Client: How does a nanobody grip a surface where exposed leucines, which favor greasy partners, lie among asparagines, serines and a histidine, which favor hydrogen bonds? My target is the putative secreted P60-like protein from Mycobacterium.

Target sequence: MAHGPGVALAKLRLPSPSGRAGIAVHAALSRLGRPYVWGATGPNQFDCSGLVQWAYAQAGVHLDRTTYQQINEGIPVPRSQVRPGDLVFPHPGHVQLAIGNNLVVEAPHAGASVRVSSLGNNVQIRRPLSGR

Starting nanobody: QVQLVESGGGSVQPGESLRLSCQASGRIEDLISVAWYRQAPGKQRELVARILVFGDKNYGDSAWGRFTISRDNTRNTVYLQMTSLNVEDTAVYYCNGAKIGPAPGPSLVSYWGRGTQVTVSS

Predicted complex (target, then binder):
């Protein structure tokens, strides 16, 4: 049987944790090519943690401003269980956003732009929205 | 939506070379990544090589120093140049492409070719 009034109510609901992670990933990917600027938080220039913060803000989720705060968000995730929306820390002071297929999106450093890169082998991973 | 067609497989002797081709039905630049995977009988599918839309390349352990991935946007084709082939390289080689998916939905959508057989035997 077809969905009646439930379609209208679905438009008003806040997305699930996995839906919010998906919104964040799509937001970050919409910024491919935007320049890295230290201290920037979007919508058109980003540093590494600023991109992640801005992306999640589009999904209604507040993350802390700095990489050092973000590394404590949510729960730790082993690399084998990474999924889109997870925060990836390849080294101290840098954060990336997982997008699936062992890929990440990032604002990497001064002189570069928001880009897709490969997920590293030796990374820490945090999942800011659990319970999916 | 996106079709990926592999070609260039075949039977060769150890030490010989082959070049595999993966042709996309749409613009190859619309794929965020294109990769070659392989699966030998009784083994798990493994990454051989991947090229990202911005040019970065990754190689699996099996490909180290012997295989090269490249892209020709004018021909909508990604190549895998395989040299110094040995018996352990015998497998079906698959092309995989990933595209940014529309919101809402999965962030990436994967497409797989049907595969091309590479057989290395003396």
């Amino acid at each position: 049987m077809a969905h009646g009034p439930g379609v209208a109510l679905a438009k008003l609901r806040l997305p699930s944790p996995s839906g919010r992670a998906g919104i964040a990933v799509h937001a970050a990917l919409s910024r491919l090519g935007r320049p890295y600027v230290w201290g920037a938080t979007g919508p058109n220039q980003f540093d590494c943690s600023g991109l992640v913060q801005w992306a999640y803000a589009q999904a209604g989720v507040h993350l802390d401003r700095t990489t050092y705060q973000q590394i404590n968000e949510g729960i730790p995730v082993p690399r084998s269980q990474v999924r889109p929306g997870d925060l990836v820390f390849p080294h101290p002071g840098h954060v990336q956003l997982a997008i699936g297929n062992n890929l990440v999106v990032e604002a990497p450093h001064a002189g570069a732009s928001v880009r897709v890169s490969s997920l590293g082998n030796n990374v820490q991973i945090r999942r800011p929205l659990s319970g999916r | 939506q996106v079709q990926l067609v592999e070609s260039g497989g075949g039977s060769v002797q150890p030490g010989e070379s082959l070049r595999l081709s993966c042709q996309a039905s749409g613009r190859i630049e619309d794929l965020i990544s294109v990769a070659w995977y392989r699966q030998a009988p009784g083994k798990q599918r493994e990454l051989v090589a991947r090229i990202l839309v911005f040019g970065d390349k990754n190689y699996g352990d099996s490909a180290w120093g012997r295989f090269t991935i490249s892209r020709d946007n004018t021909r909508n084709t990604v190549y895998l140049q395989m040299t110094s082939l040995n018996v352990e390289d015998t497998a079906v080689y698959y092309c995989n492409g990933a595209k940014i998916g529309p919101a809402p939905g999965p962030s990436l959508v994967s497409y797989w070719g049907r595969g091309t057989q590479v057989t290395v035997s003396s």

Consultant: It has to offer both chemistries. Initially, its CDR3 loop runs from the target's His26 helix to the Ile99 strand, while CDR1 and CDR2 cover target Leu103 and Val116 through Ser118. Every structure and outcome here is computed, not measured. Numbering is sequential along each chain, without an antibody scheme, and swaps are always in the binder.

Client: Is Asp56Ile/Ala98Thr/Leu108Met likely to hurt the interaction? In CDR3, Leu108 rests on target Ile99, Gly100 and Asn101. Asp56 and Ala98 graze target Val116 and Asn101, respectively.

Consultant: Yes, it likely hurts badly. No reliable binding arrangement emerges. Disturbing Leu108's fit is one possible cause, but the three swaps cannot be separated.

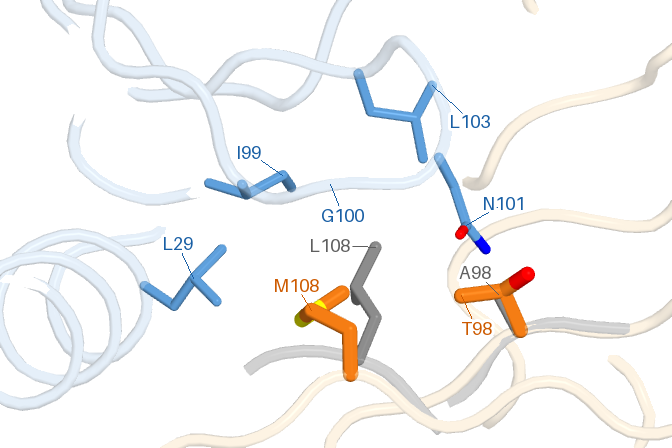
Leu108Met and Ala98Thr near target Ile99 and Asn101, with old side chains gray, new ones orange and target residues blue. Here and below, any dashes link polar atoms that lie close in one sampled model; the discussion ignores those that don't recur across predictions.

Client: Does Arg50Ile/Ile100Thr/Leu108Pro damage the interface? Besides Leu108, it replaces Ile100, which meets target Leu29, and CDR2's Arg50, which hydrogen-bonds to target Ser118 and the Asn101 backbone.

Consultant: Yes, predicted binding suffers greatly, and the nanobody cannot be placed with confidence. Isoleucine cannot make arginine's side-chain hydrogen bonds, and proline may distort the loop.

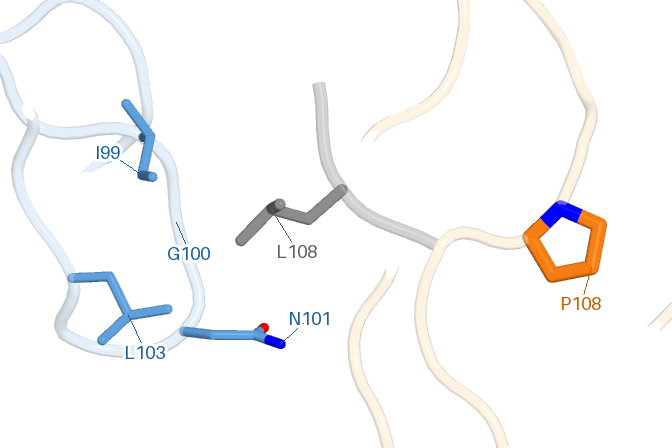
Leu108Pro beside target Ile99, Gly100 and Asn101.

Client: Say we introduce Ser33Asp/Leu108Phe. CDR1's Ser33 brushes target Leu103, near Leu108's patch. Gain, loss, or no real change?

Consultant: A large predicted loss, with no dependable complex. A charge beside leucine or a bulky ring against the strand could be responsible.

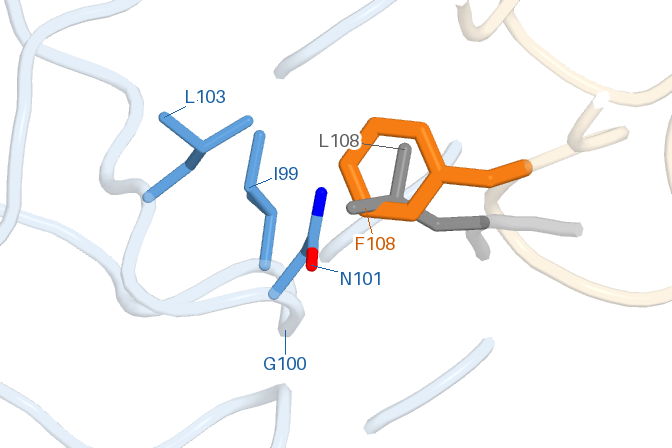
Leu108Phe near target Ile99, Gly100 and Leu103.

Client: Tag Gly105Leu/Ser107Tyr as better, worse or tie. In CDR3, Gly105's backbone hydrogen-bonds to target His26, and Ser107 to the target's Ile99 backbone.

Consultant: Far worse, by prediction, so the start remains the current lead. No convincing fit appears, perhaps because two large side chains crowd the helix.

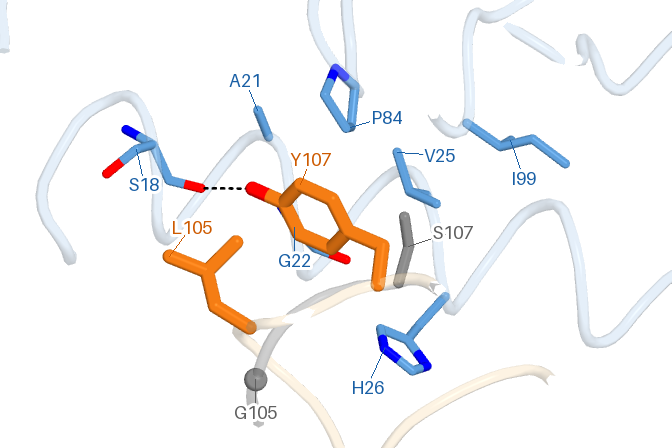
Gly105Leu and Ser107Tyr near target Val25, His26 and Ile99.

Client: Would Ser33Met/Ser110Leu hurt? Ser33 lightly touches target Leu103, and CDR3's Ser110 skims target Asn101.

Consultant: No, it is predicted to help, and this design becomes the current lead. Both new side chains make only glancing contact, while binder Leu52 loses its packing against target Val116, and binder Leu108 against Asn101. The contacts do not explain the gain.

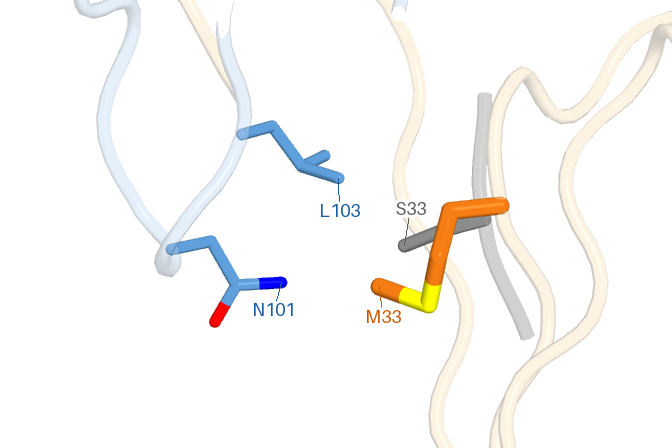
Ser33Met beside target Asn101 and Leu103.

Client: Can you tell me whether Leu52Phe/Ser107Arg damages the interface? CDR2's Leu52 lies against target Leu103 and Ser117, and Ser107 still bonds to target Ile99.

Consultant: Yes, modelled binding suffers severely, with no settled arrangement. Both swaps add bulk, and either might fit poorly here.

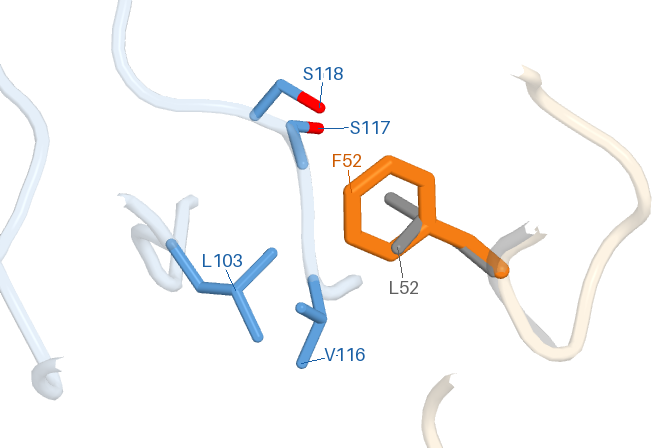
Leu52Phe near target Leu103 and Ser117.

Client: Suppose we use Leu52Phe/Gly105Ser/Ser107Arg, also replacing the glycine bonded to target His26. Gain, loss, or no change?

Consultant: A large computed loss, again without a trustworthy placement. Serine at 105 evidently does not rescue the other two swaps.

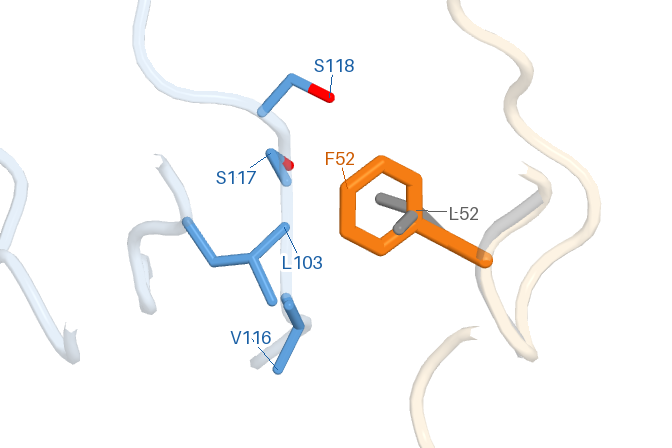
Leu52Phe with target Leu103 and Val116 through Ser118.

Client: Better, worse or tie for just Gly105Ser/Ser107Arg, replacing the partners of target His26 and Ile99?

Consultant: Worse than the current lead in the predictions. Ser105 meets target His26, but Arg107 only skims the helix, and binder Leu108 loses its packing on Ile99 and Gly100, possibly outweighing contacts gained elsewhere. The setback is milder without Leu52Phe, which implicates that ring.

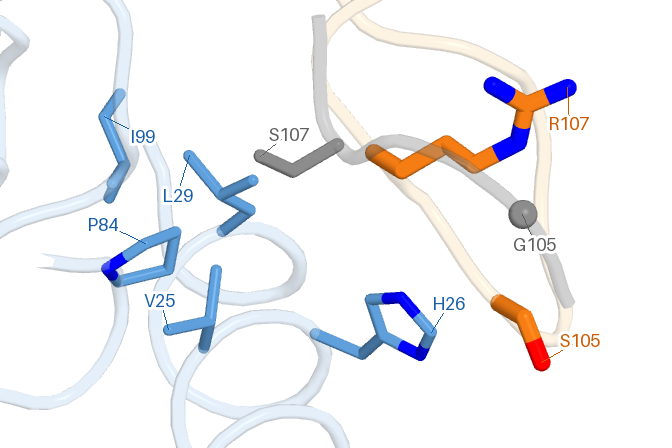
Gly105Ser and Ser107Arg near target His26, Leu29 and Ile99.

Client: Is Ser107Thr/Leu108Phe likely to hurt? Both original residues hold the target's Ile99 strand.

Consultant: Yes, predicted binding drops sharply. Phe108 reaches target Leu14, Ile99 and Leu103, but the nanobody shifts, Thr107 makes only faint contacts, and binder Arg50 loses hydrogen bonds to Asn102 and Ser118. Accommodating the larger residues may pull other contacts apart.

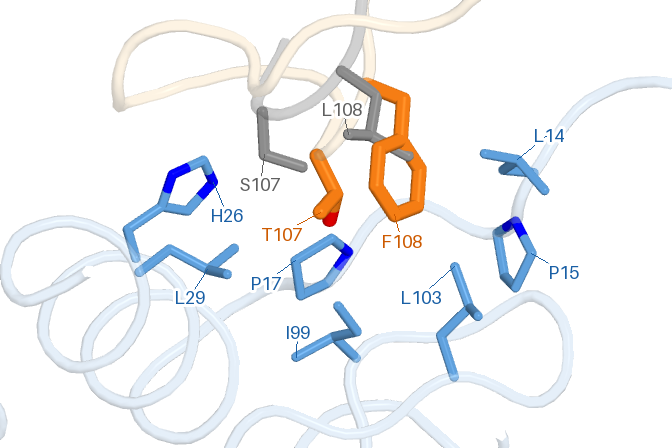
Ser107Thr and Leu108Phe near target Leu14, His26, Ile99 and Leu103.

Client: Does Leu52Phe/Asn58Ser/Ser107Arg do damage? CDR2's Asn58 hydrogen-bonds to target Ser118, while Leu52 meets Leu103 and Ser117, and Ser107 meets Ile99.

Consultant: Yes, binding is expected to suffer greatly. No credible complex forms, as with Leu52Phe/Ser107Arg alone, so this says little about Asn58Ser.

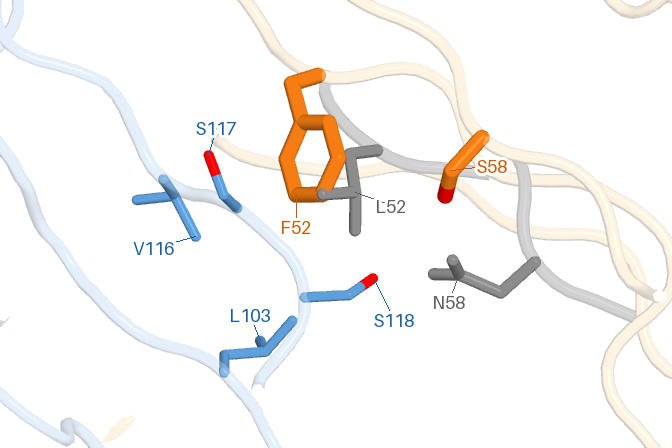
Leu52Phe and Asn58Ser near target Leu103, Ser117 and Ser118.

Client: Gain, loss, or no change for Phe54Leu/Pro106Thr? CDR2's Phe54 leans on target Arg115, and CDR3's Pro106 grazes target His26.

Consultant: A predicted loss. Leu54 keeps the Arg115 contact, but binder Gly105 and Ser107 lose their hydrogen bonds. Proline's rigidity may have been holding that loop in shape.

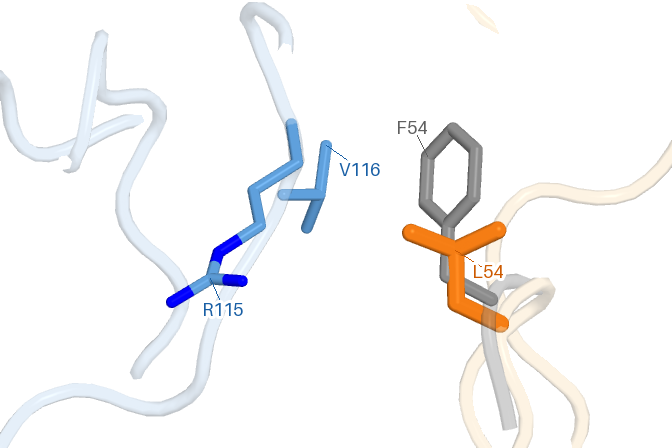
Phe54Leu beside target Arg115 and Val116.

Client: How would you tag Phe54Asn/Ala103Arg? Phe54 contacts target Arg115, and CDR3's Ala103 sits against target His26.

Consultant: A predicted tie, so the current lead stays. Arg103 still meets His26, Asn54 only brushes Arg115 and Val116, and binder Ser107 loses its hydrogen bond. The ring at 54 seems dispensable.

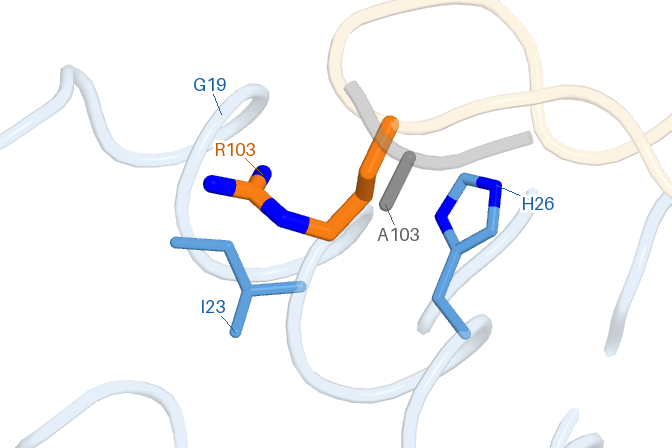
Ala103Arg near target Gly19, Ile23 and His26.

Client: Would Met33Ser/Gly105Ser/Ser107Arg hurt? Met33 skims target Asn101 and Leu103, while the other two bond to target His26 and Ile99.

Consultant: No, it is predicted to help, and it becomes the current lead. Ser33 nestles against target Leu103 and Arg107 against His26. Framework Tyr37 gains hydrogen bonds to target Asn101 and Asn102, although binder Arg50 loses those to Asn102 and Ser118. Only Met33Ser separates this from the unfavorable Gly105Ser/Ser107Arg design, so the smaller residue may let the altered loop settle.

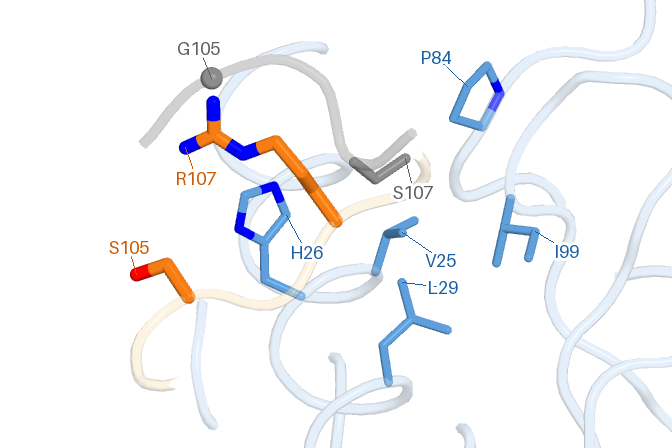
Gly105Ser and Ser107Arg with target Val25, His26 and Leu29.

Client: Does Ser33Arg/Ile100Arg/Ser105Ala damage the interface? Ser33 meets target Leu103, Ile100 covers target Leu29 and Leu32, and Ser105 grazes target His26.

Consultant: Yes, computed binding suffers heavily, leaving no reliable placement. Two long, charged side chains probably suit those leucines poorly.

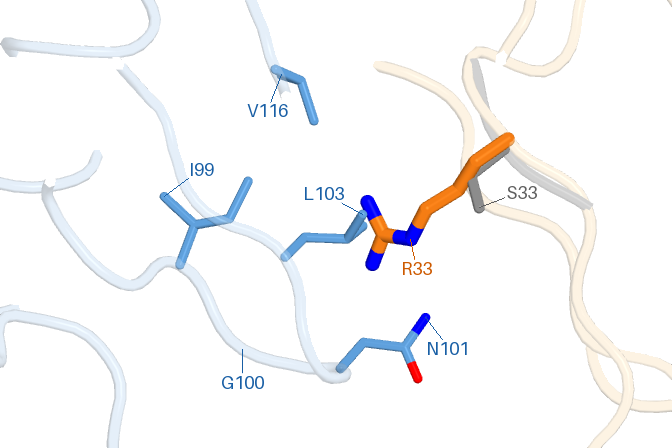
Ser33Arg near target Asn101, Leu103 and Val116.

Client: Say we build in Leu52Ile/Leu108Ile. Leu52 touches target Ser117, and Leu108 covers target Ile99, Gly100 and Leu103. Gain, loss, or neither?

Consultant: A large predicted loss, with no convincing fit. Isoleucine is just as greasy but branches nearer the backbone, so shape probably matters at one or both positions.

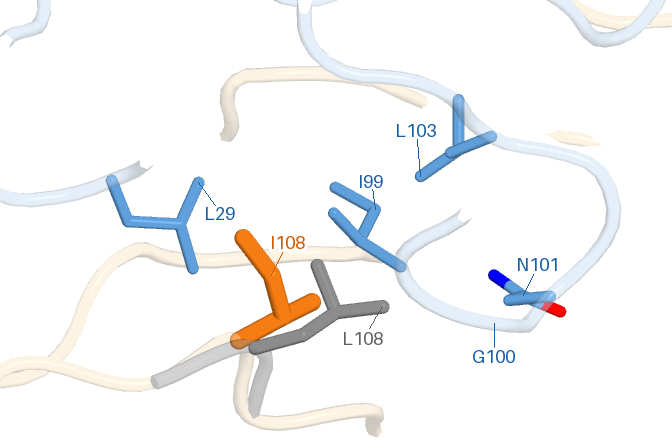
Leu108Ile beside target Ile99, Gly100 and Leu103.

Client: Better, worse or tie for Arg107Ser/Leu110Ser? Arg107 rests on target His26, and Leu110 on target Asn101.

Consultant: Far worse, as modelled. Both serines make only light contact, and binder Tyr37 loses a hydrogen bond to Asn101, though binder Pro106 gains one to His26. The longer side chains may help seat the loop.

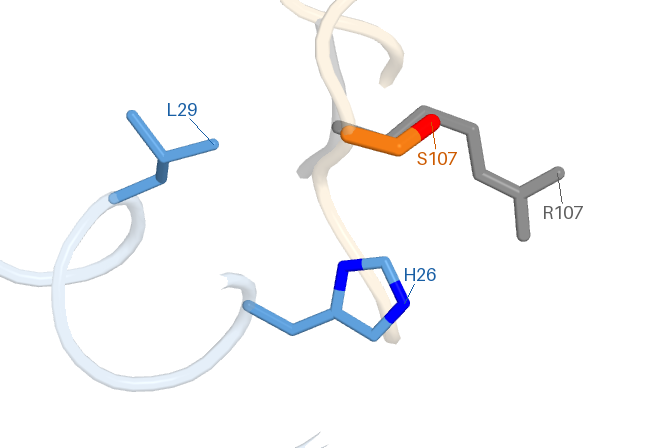
Arg107Ser near target His26 and Leu29.

Client: Is Phe54Asn/Asn58Ser likely to hurt? Phe54 now has no consistent partner, and Asn58 lies against target Ser118.

Consultant: No, it is expected to help, making this the current lead. Asn54 also lacks a steady contact, while Ser58 hydrogen-bonds to Ser118. That bond is a plausible cause, though neither swap is isolated.

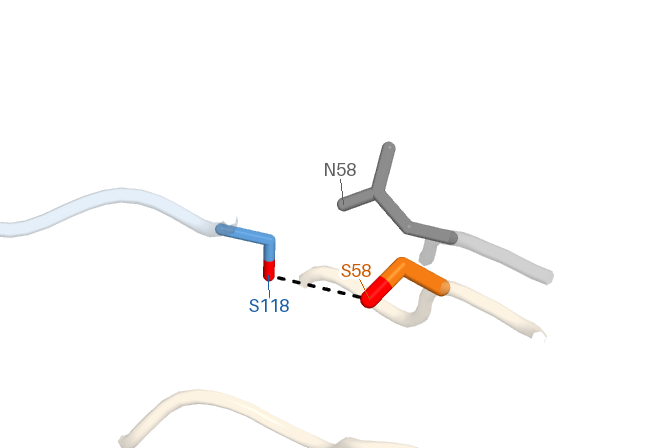
Asn58Ser beside target Ser118.

Client: Which design comes out best overall?

Consultant: That one. It carries Phe54Asn/Asn58Ser/Gly105Ser/Ser107Arg/Ser110Leu, with position 33 back to serine. It is predicted to bind far better than the start, through a confidently modelled interface.

Final sequence: QVQLVESGGGSVQPGESLRLSCQASGRIEDLISVAWYRQAPGKQRELVARILVNGDKSYGDSAWGRFTISRDNTRNTVYLQMTSLNVEDTAVYYCNGAKIGPAPSPRLVLYWGRGTQVTVSS

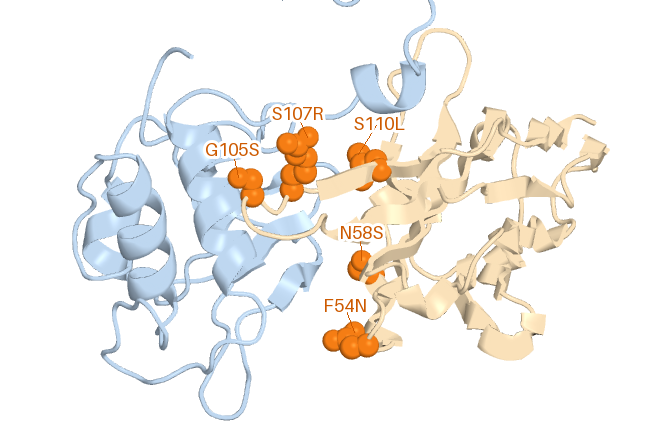
The whole final complex, with the target pale blue, the binder pale orange and side chains that differ from the start as orange spheres.

Client: So what does this target want from a binder?

Consultant: The predictions favor well-fitted nonpolar side chains in CDR3: Ile100 on target Leu29 and Leu32, Pro106 on Leu29 and Ser30, Leu108 on Ile99, Gly100 and Leu103, and Leu110 on Leu14 and Asn101. Binder Ile32 and Leu52 extend that cover to target Val116 and Ser117.

They also favor hydrogen-bonding partners: binder Tyr37, Arg50 and Asn96 around target Asn101, Ser58 at target Ser118, and the Tyr59 backbone at target Asn121. The binder's Ser105/Arg107 pair is favored with a small serine at 33, but not with methionine there.

They disfavor phenylalanine at 52, and every design replacing Leu108 or putting a polar residue at 100 or a charge at 33 fares poorly. Those last warnings come from combined swaps, so the blame on any single position remains an inference.